The target is a bacteriocin resistance YdeI/OmpD-like protein from Pseudomonadota.

Target sequence: MLPSGMREIEKAKQDGRWEAAYTSASNSVVPDDLLAALDANPKASAFFATLNGRNRYAILYRIQNAKKPATRVRKIEEFIDMLNRGETIHS

Starting nanobody, numbered sequentially along its chain: QWQLVESGGGLVQAGGSLRLSCTASGFTFSNYHLGWYRQTAGNEREWVAFIRLSNKIDYADSVKGRFTISRDNAKNTVYLQMNSLKPEDTAVYYCAAVDLRYGKISWGQGTPVTVSS

Predicted structure:
Amino acid sequence: MLPSGMREIEKAKQDGRWEAAYTSASNSVVPDDLLAALDANPKASAFFATLNGRNRYAILYRIQNAKKPATRVRKIEEFIDMLNRGETIHS
Amino acid sequence: QWQLVESGGGLVQAGGSLRLSCTASGFTFSNYHLGWYRQTAGNEREWVAFIRLSNKIDYADSVKGRFTISRDNAKNTVYLQMNSLKPEDTAVYYCAAVDLRYGKISWGQGTPVTVSS
């Protein structure tokens, strides 16, 4: 039923390897500019604190990979707005 | 190793008050943002109040003016004073210690609050 690649991912999740790898990625440090934006936005901060590692990483990854400063600023603002609405990137 | 223990929950009549406490063992609160959340059956946890390292305090709209969060770092304790309680405040209340920068969150076991009409 599942492709072999999907089977390996499911095995890794069951063996704790997925959790360890996911925890390592989800332990990415919030950069100072995002932290300042969170500090200025208490509702967003309170919601951000409860995100699972997948959704936390999704935000951090997209900010980390914004190459232009203007793009990075815009993404931070967009994520703060999303967090203020109680929304996540993944369901 | 590291634990948060909530206390102070119980049954109270509408309009009444309760004071929740949450005490840390195995770590100190002074380096964490602190929060209270609540959960009713079949729903996700809802943010109630948040106190940041800077001591800035914020409340959910549904509790503003009725609830007060405070911390006592010397006692490793965070409090939630709940006044003018309503039946819709009925929930299990959880405290949380949060490090936003590194993504660490510790939850308590929860203390049930029932507000009867």

All structures and outcomes here are computed predictions, untested by experiment.

## Step 1: Position 101

R101F replaces a CDR3 arginine that forms a salt bridge with target Asp32, lies against Val29 and hydrogen bonds to Val30 and Arg56. The computed result is weaker binding to the target. No reliable binding mode emerges for the variant. Phenylalanine has neither the charge nor the side-chain hydrogen bond donors of arginine, which probably accounts for the loss. The starting design remains the parent sequence.

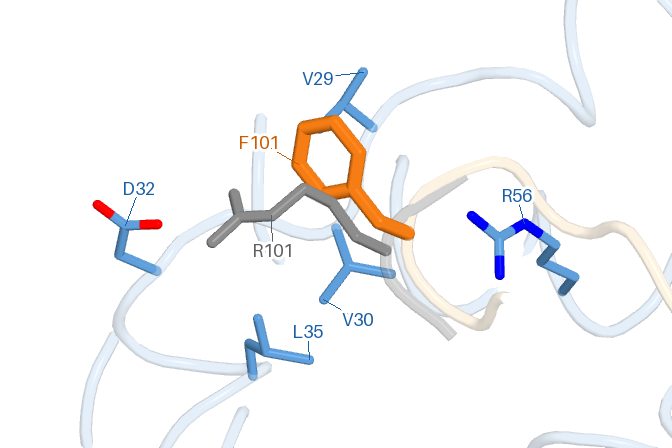
R101F overlaid on the parent pose, with the old side chain in gray, the new one in orange, and target Val29, Val30, Asp32, Leu35 and Arg56 in blue. Only one of the repeated predictions is pictured each time, with dashes for its possible hydrogen bonds; some don't hold up in repeat predictions, and the text doesn't count them.

## Step 2: Positions 33, 101 and 103

H33Y in CDR1 accompanies R101I and G103E in CDR3. Binder Arg101 pairs with target Asp32, while His33 and Gly103 only graze target Asp39 and Arg56, respectively. In the prediction, the combination seems to diminish affinity greatly. The complex is too uncertain to assign new contacts. Removal of the salt bridge is a plausible cause, although the substitutions cannot be judged separately, and none is kept.

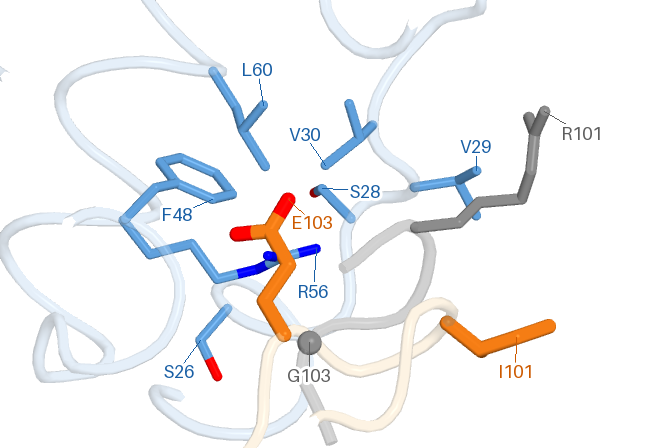
R101I and G103E overlaid on the parent pose, near target Val29, Val30, Phe48 and Arg56.

## Step 3: Position 106

S106V changes a serine at the end of CDR3 that has no persistent contact with the target. The substitution is expected to improve binding, and it enters the parent sequence. Val106 makes no persistent contact either, so the interface does not explain the gain. One possibility is that valine, which favors extended backbone conformations, steadies the base of the loop.

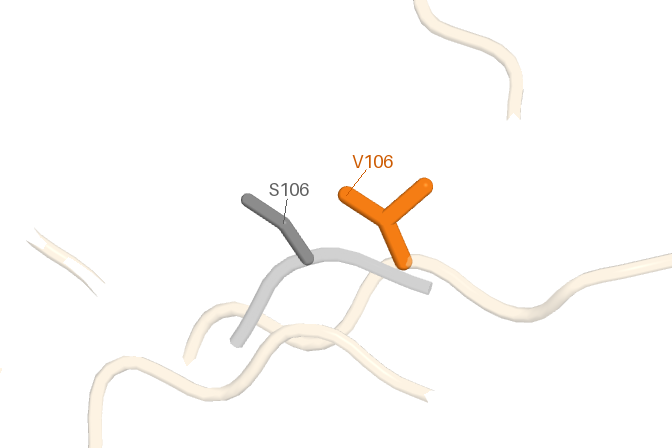
S106V in the binder, with no target residue near enough to be drawn.

## Step 4: Position 56

K56I replaces a CDR2 lysine that brushes target Asp39. Weaker binding is computed for this variant, and the parent sequence keeps its lysine. Ile56 has no lasting contact with the target. In this background, a loose attraction between the lysine and the acidic Asp39 may be lost, though so marginal a contact is thin evidence.

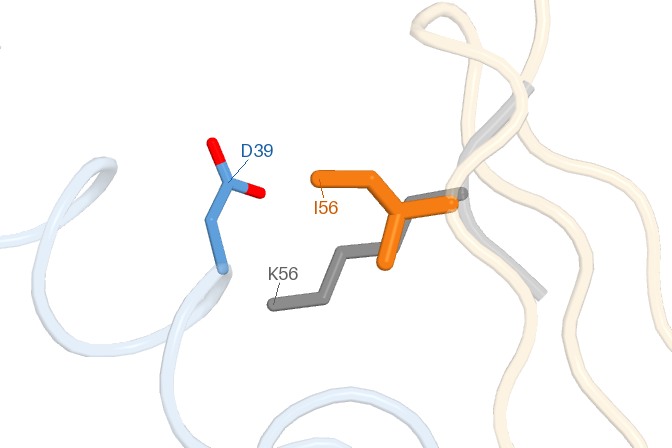
K56I beside target Asp39.

## Step 5: Positions 58, 102 and 105

D58E in CDR2 is combined with Y102M and I105G in CDR3. The original residues rest against target Pro42, Val29 and Ala49, respectively. Modelled affinity seems to fall sharply, and the set is discarded. The variant has no dependable placement on the target. Glycine removes a hydrophobic side chain and may loosen the loop, but the altered packing at the other positions could matter as much.

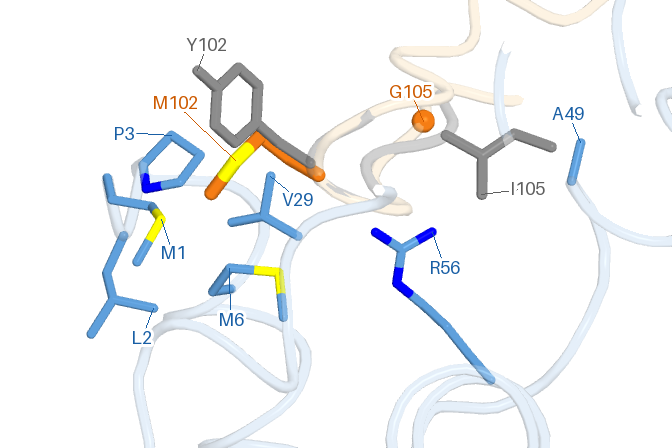
Y102M and I105G overlaid on the parent pose, with target residues including Val29, Ala49 and Arg56.

## Step 6: Positions 101, 102 and 105

R101S, Y102W and I105V all fall in CDR3. In the current parent sequence, Arg101 adds packing against target Leu35 to its earlier contacts, Tyr102 meets target Val29, and Ile105 meets target Ala49. Together the substitutions are expected to weaken binding substantially, and they are not retained. New contacts cannot be trusted. Serine is short and uncharged and cannot replace the salt bridge to target Asp32, which suggests a cause without isolating it.

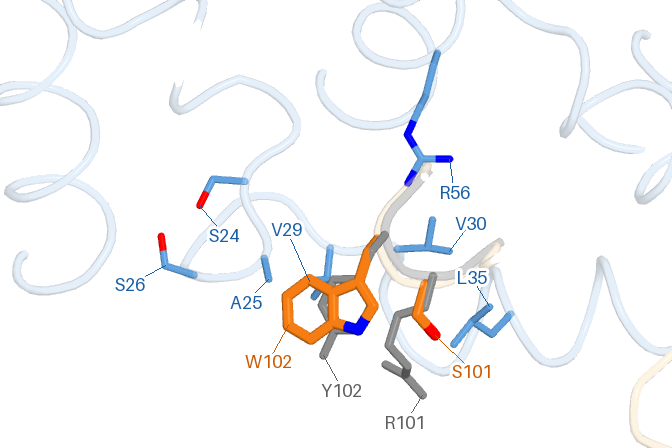
Y102W and R101S near target Val29, Val30, Leu35 and Arg56.

## Step 7: Positions 50, 52 and 58

F50G, R52L and D58Y remodel CDR2. Binder Phe50 lightly touches target Ser45, and Asp58 sits against target Pro42. Arg52 engages target Asp39 through packing, a salt bridge and a hydrogen bond to its backbone. The calculation gives weaker binding, leaving the parent sequence unchanged.

The binder shifts, with Leu52 against target Asp39, Tyr58 against target Pro42 and Gly50 out of steady contact. Binder Ser54 gains a hydrogen bond to Asp39 and Leu100 reaches target Phe48, but Trp47 loses target Lys43. The missing hydrogen bond at position 52 or the missing ring at position 50 may outweigh these gains.

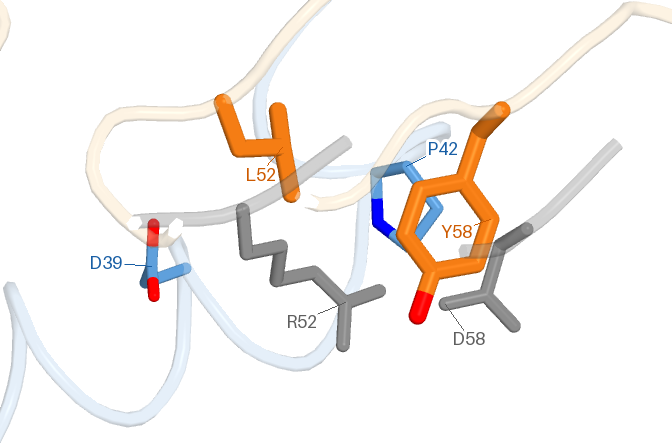
R52L and D58Y with target Asp39 and Pro42.

## Step 8: Positions 100, 101 and 104

L100Y, R101Y and K104H place aromatic rings in CDR3. Binder Leu100 contacts target Ala49, and its backbone hydrogen bonds to target Arg56. Arg101 holds the target segment around Asp32, whereas Lys104 has no regular partner. The set seems to reduce predicted affinity severely and is dropped. No well-defined complex results. Loss of the arginine is again a likely contributor, and the bulk of Tyr100 may add to the penalty.

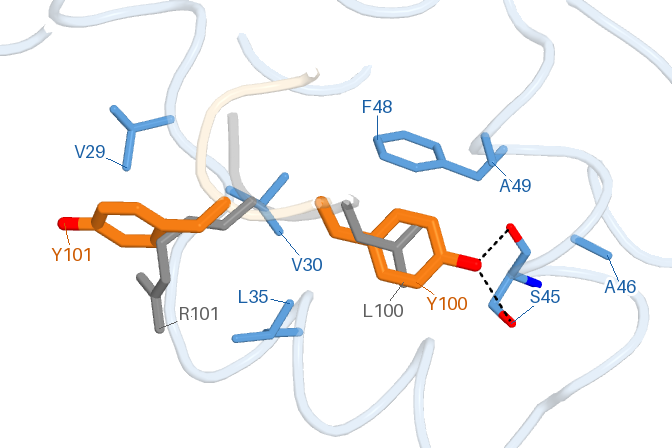
L100Y and R101Y among target Val29, Val30, Leu35, Phe48 and Ala49.

## Step 9: Position 101

R101W alone replaces the arginine that contacts target Val29, Val30, Asp32, Leu35 and Arg56. It is expected to weaken binding greatly, so Arg101 stays. The model cannot settle on a bound arrangement. Taken with R101F, the result suggests that a large aromatic surface cannot stand in for a flexible, positively charged side chain next to target Asp32.

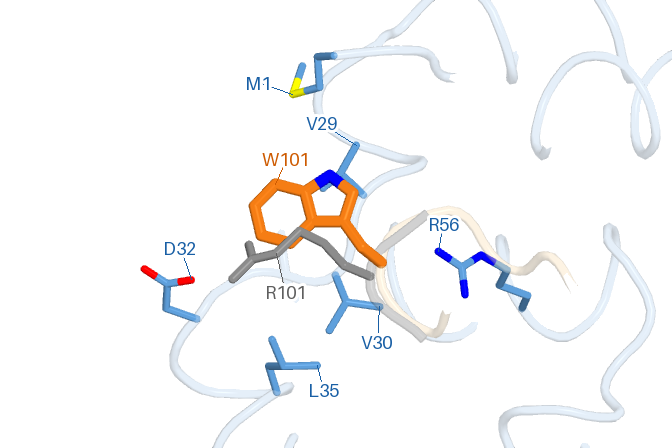
R101W overlaid on the parent pose, near target Val29, Val30, Asp32, Leu35 and Arg56.

## Step 10: Positions 56, 57 and 106

K56S and I57A shorten neighboring CDR2 side chains, and V106S restores the starting serine in CDR3. Binder Lys56 skims target Asp39, while Ile57 and Val106 have no stable target contact. Much weaker binding is computed, and the parent sequence stands. The variant's pose is uncertain, and the parent's contacts do not explain so large an effect. Reversing the favorable S106V probably contributes, but the share of the CDR2 substitutions is unresolved.

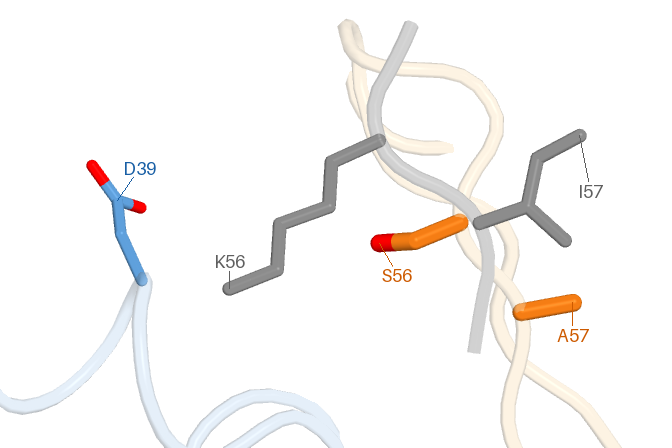
K56S and I57A near target Asp39.

## Step 11: Positions 101, 103 and 105

R101W is now combined with G103Q and I105M. Binder Arg101 bridges to target Asp32, Gly103 just reaches target Arg56, and Ile105 lies on target Ala49. In the model, these substitutions seem to diminish affinity markedly, and none is carried forward. No credible pose is obtained. R101W causes a large predicted loss by itself, so the result says little about its companions.

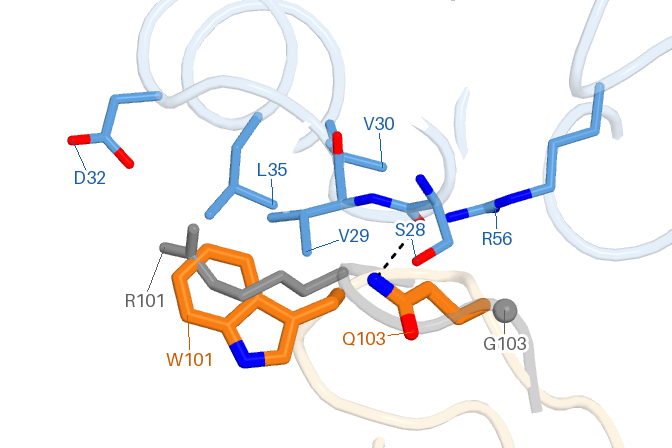
R101W and G103Q with target Val29, Val30, Asp32 and Arg56.

## Step 12: Positions 53, 102 and 104

L53I in CDR2 joins Y102W and K104L in CDR3. Of the original residues, only Tyr102 consistently touches the target, at Val29. The combination is expected to improve binding, and all three substitutions pass into the parent sequence.

The binder repositions. Trp102 keeps target Val29 and reaches target Ile9, Leu104 settles against target Ile9 and Trp18, and Ile53 has no steady contact. Burial of this additional hydrophobic patch is a reasonable explanation, since leucine and tryptophan suit a nonpolar surface, but no single substitution can be credited.

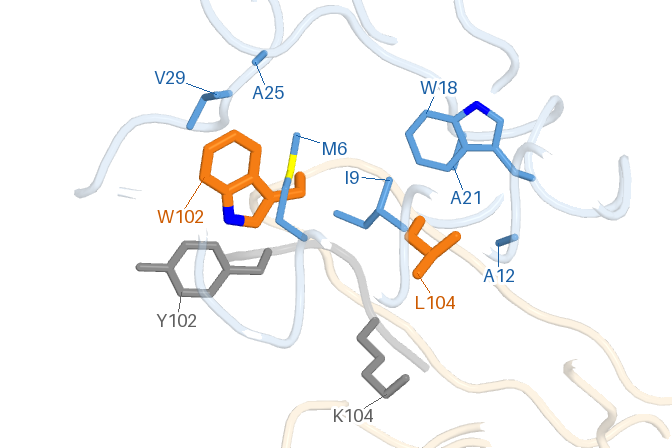
Y102W and K104L with target residues including Ile9, Trp18 and Val29.

## Step 13: Positions 26, 27 and 105

G26D and F27H alter CDR1 residues with no sustained target contact, and I105M replaces the CDR3 isoleucine lying on target Ala49. Binding is computed to be weaker, and the set is not adopted. The pose moves, and Met105 touches target Ala49 and Thr50 while Asp26 and His27 stay off the interface. These contacts do not account for the loss. Replacing a flexible glycine and a hydrophobic phenylalanine may disturb the shape of CDR1.

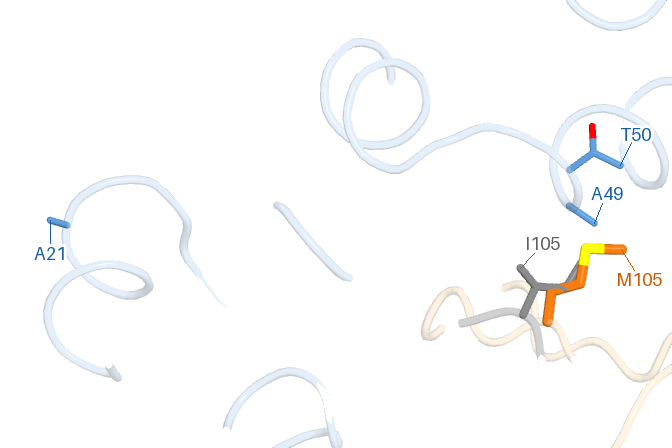
I105M with target Ala21, Ala49 and Thr50.

## Step 14: Position 52

R52T replaces the CDR2 arginine that leans on target Asp39, forms a salt bridge with it and hydrogen bonds to its backbone. The substitution seems to enhance predicted affinity and becomes part of the parent sequence.

Thr52 hydrogen bonds to both the side chain and the backbone of target Asp39, and fits against Asp39 and Pro42. Binder His33 now contacts Asp39, the Ile53 backbone hydrogen bonds to it, and Phe50 meets Pro42. In exchange, binder Tyr37 and Trp47 lose packing with target Ala46 and Pro42, respectively, and the Arg101 side chain loses its hydrogen bond to the target Val30 backbone. A short polar residue probably lets CDR2 sit closer to this helix, more than repaying the lost salt bridge.

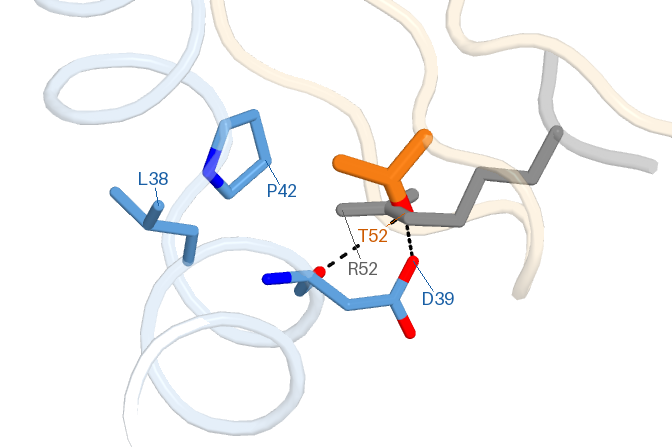
R52T with target Leu38, Asp39 and Pro42.

## Step 15: Position 57

I57A trims a CDR2 isoleucine in glancing contact with target Pro42. It is expected to leave binding about as it is, and the parent sequence retains Ile57. Alanine makes a similarly faint contact, which implies that the larger side chain adds little to this interface.

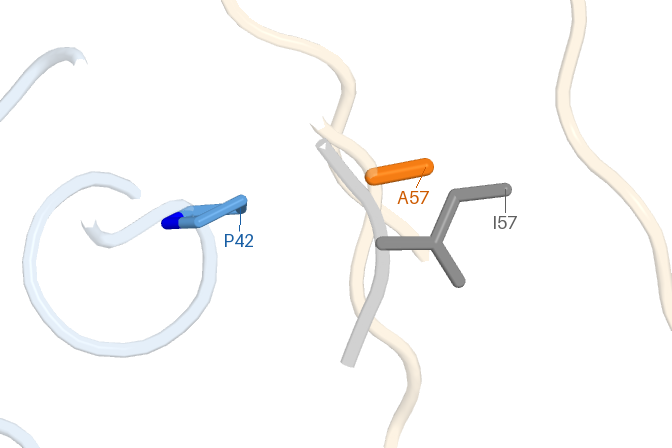
I57A beside target Pro42.

## Step 16: Position 55

N55G removes a CDR2 side chain that does not regularly meet the target. Computed binding is essentially unaltered, and the substitution is not kept. Gly55 also lacks a target partner, which may explain the tolerance. Elsewhere, binder Trp107 gains a hydrogen bond to target Glu19 without evident benefit.

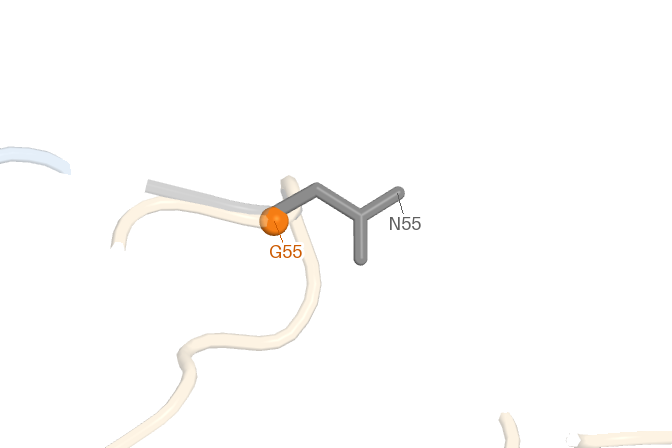
N55G in the binder, with no target residue close enough to appear.

## Step 17: Positions 55, 56 and 57

N55G, K56I and I57A change consecutive CDR2 residues. Binder Lys56 now rests on target Pro42, which Ile57 only grazes, and Asn55 has no steady contact. Modelled affinity seems to remain largely intact, and the parent sequence is unchanged. Ile56 contacts target Ala40 and Pro42, Ala57 still grazes Pro42, and Gly55 remains free. K56I is unfavorable in step 4, so its effect may depend on context, with nonpolar packing here replacing that of lysine.

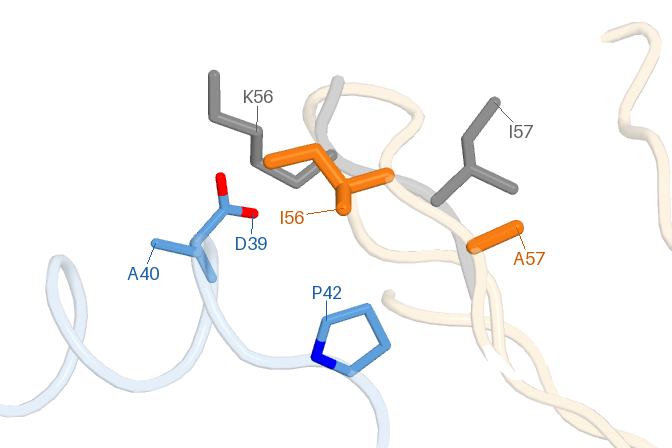
K56I and I57A with target Asp39, Ala40 and Pro42.

## Final design

The best design comes from step 14 and carries R52T, L53I, Y102W, K104L and S106V. It is predicted to bind far better than the starting nanobody, with a confidently modelled interface.

Final sequence: QWQLVESGGGLVQAGGSLRLSCTASGFTFSNYHLGWYRQTAGNEREWVAFITISNKIDYADSVKGRFTISRDNAKNTVYLQMNSLKPEDTAVYYCAAVDLRWGLIVWGQGTPVTVSS

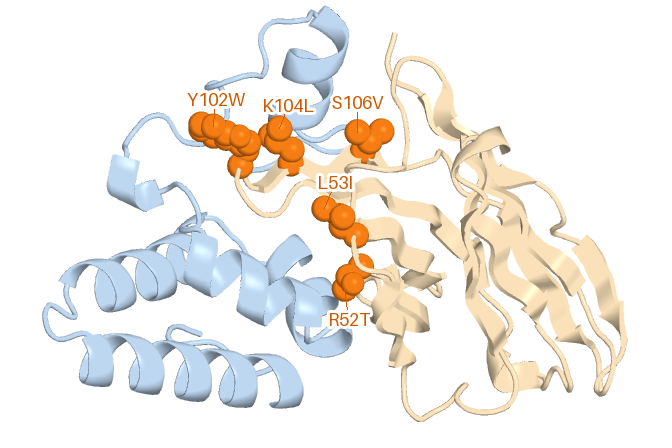
The final complex, with the target in pale blue, the binder in pale orange and side chains that differ from the start as orange spheres.

## What the predictions favor

In CDR3, the predictions favor arginine at position 101, where it pairs with target Asp32, lies along Val29 and Leu35, and hydrogen bonds through its backbone to Val30 and Arg56. Hydrophobic residues surround it. Binder Leu100 fits against target Leu38, Ser45, Phe48 and Ala49, while binder Val98, Ile105 and Trp107 cover the Ala49 and Thr50 patch. Binder Trp102 on target Val29 and Leu104 on target Ile9 and Trp18 are favored as a set with Ile53. Valine is preferred to serine at binder position 106 despite lacking steady contact.

In CDR2, a small hydrogen-bonding threonine is favored at position 52, engaging target Asp39 alongside binder Ser54 and the Ile53 backbone. The binder's aromatic Tyr37, Trp47 and Phe50 line the target from Pro42 to Thr50, although none is tested alone. Binder positions 55 and 57 tolerate smaller residues in the final background.

The clearest change to avoid is replacing Arg101, since every variant lacking it is predicted to bind more weakly. Glycine at binder position 50 or 105, tyrosine at 100 and polar replacements at 26 and 27 also warrant caution, though the evidence against them comes only from combined substitutions.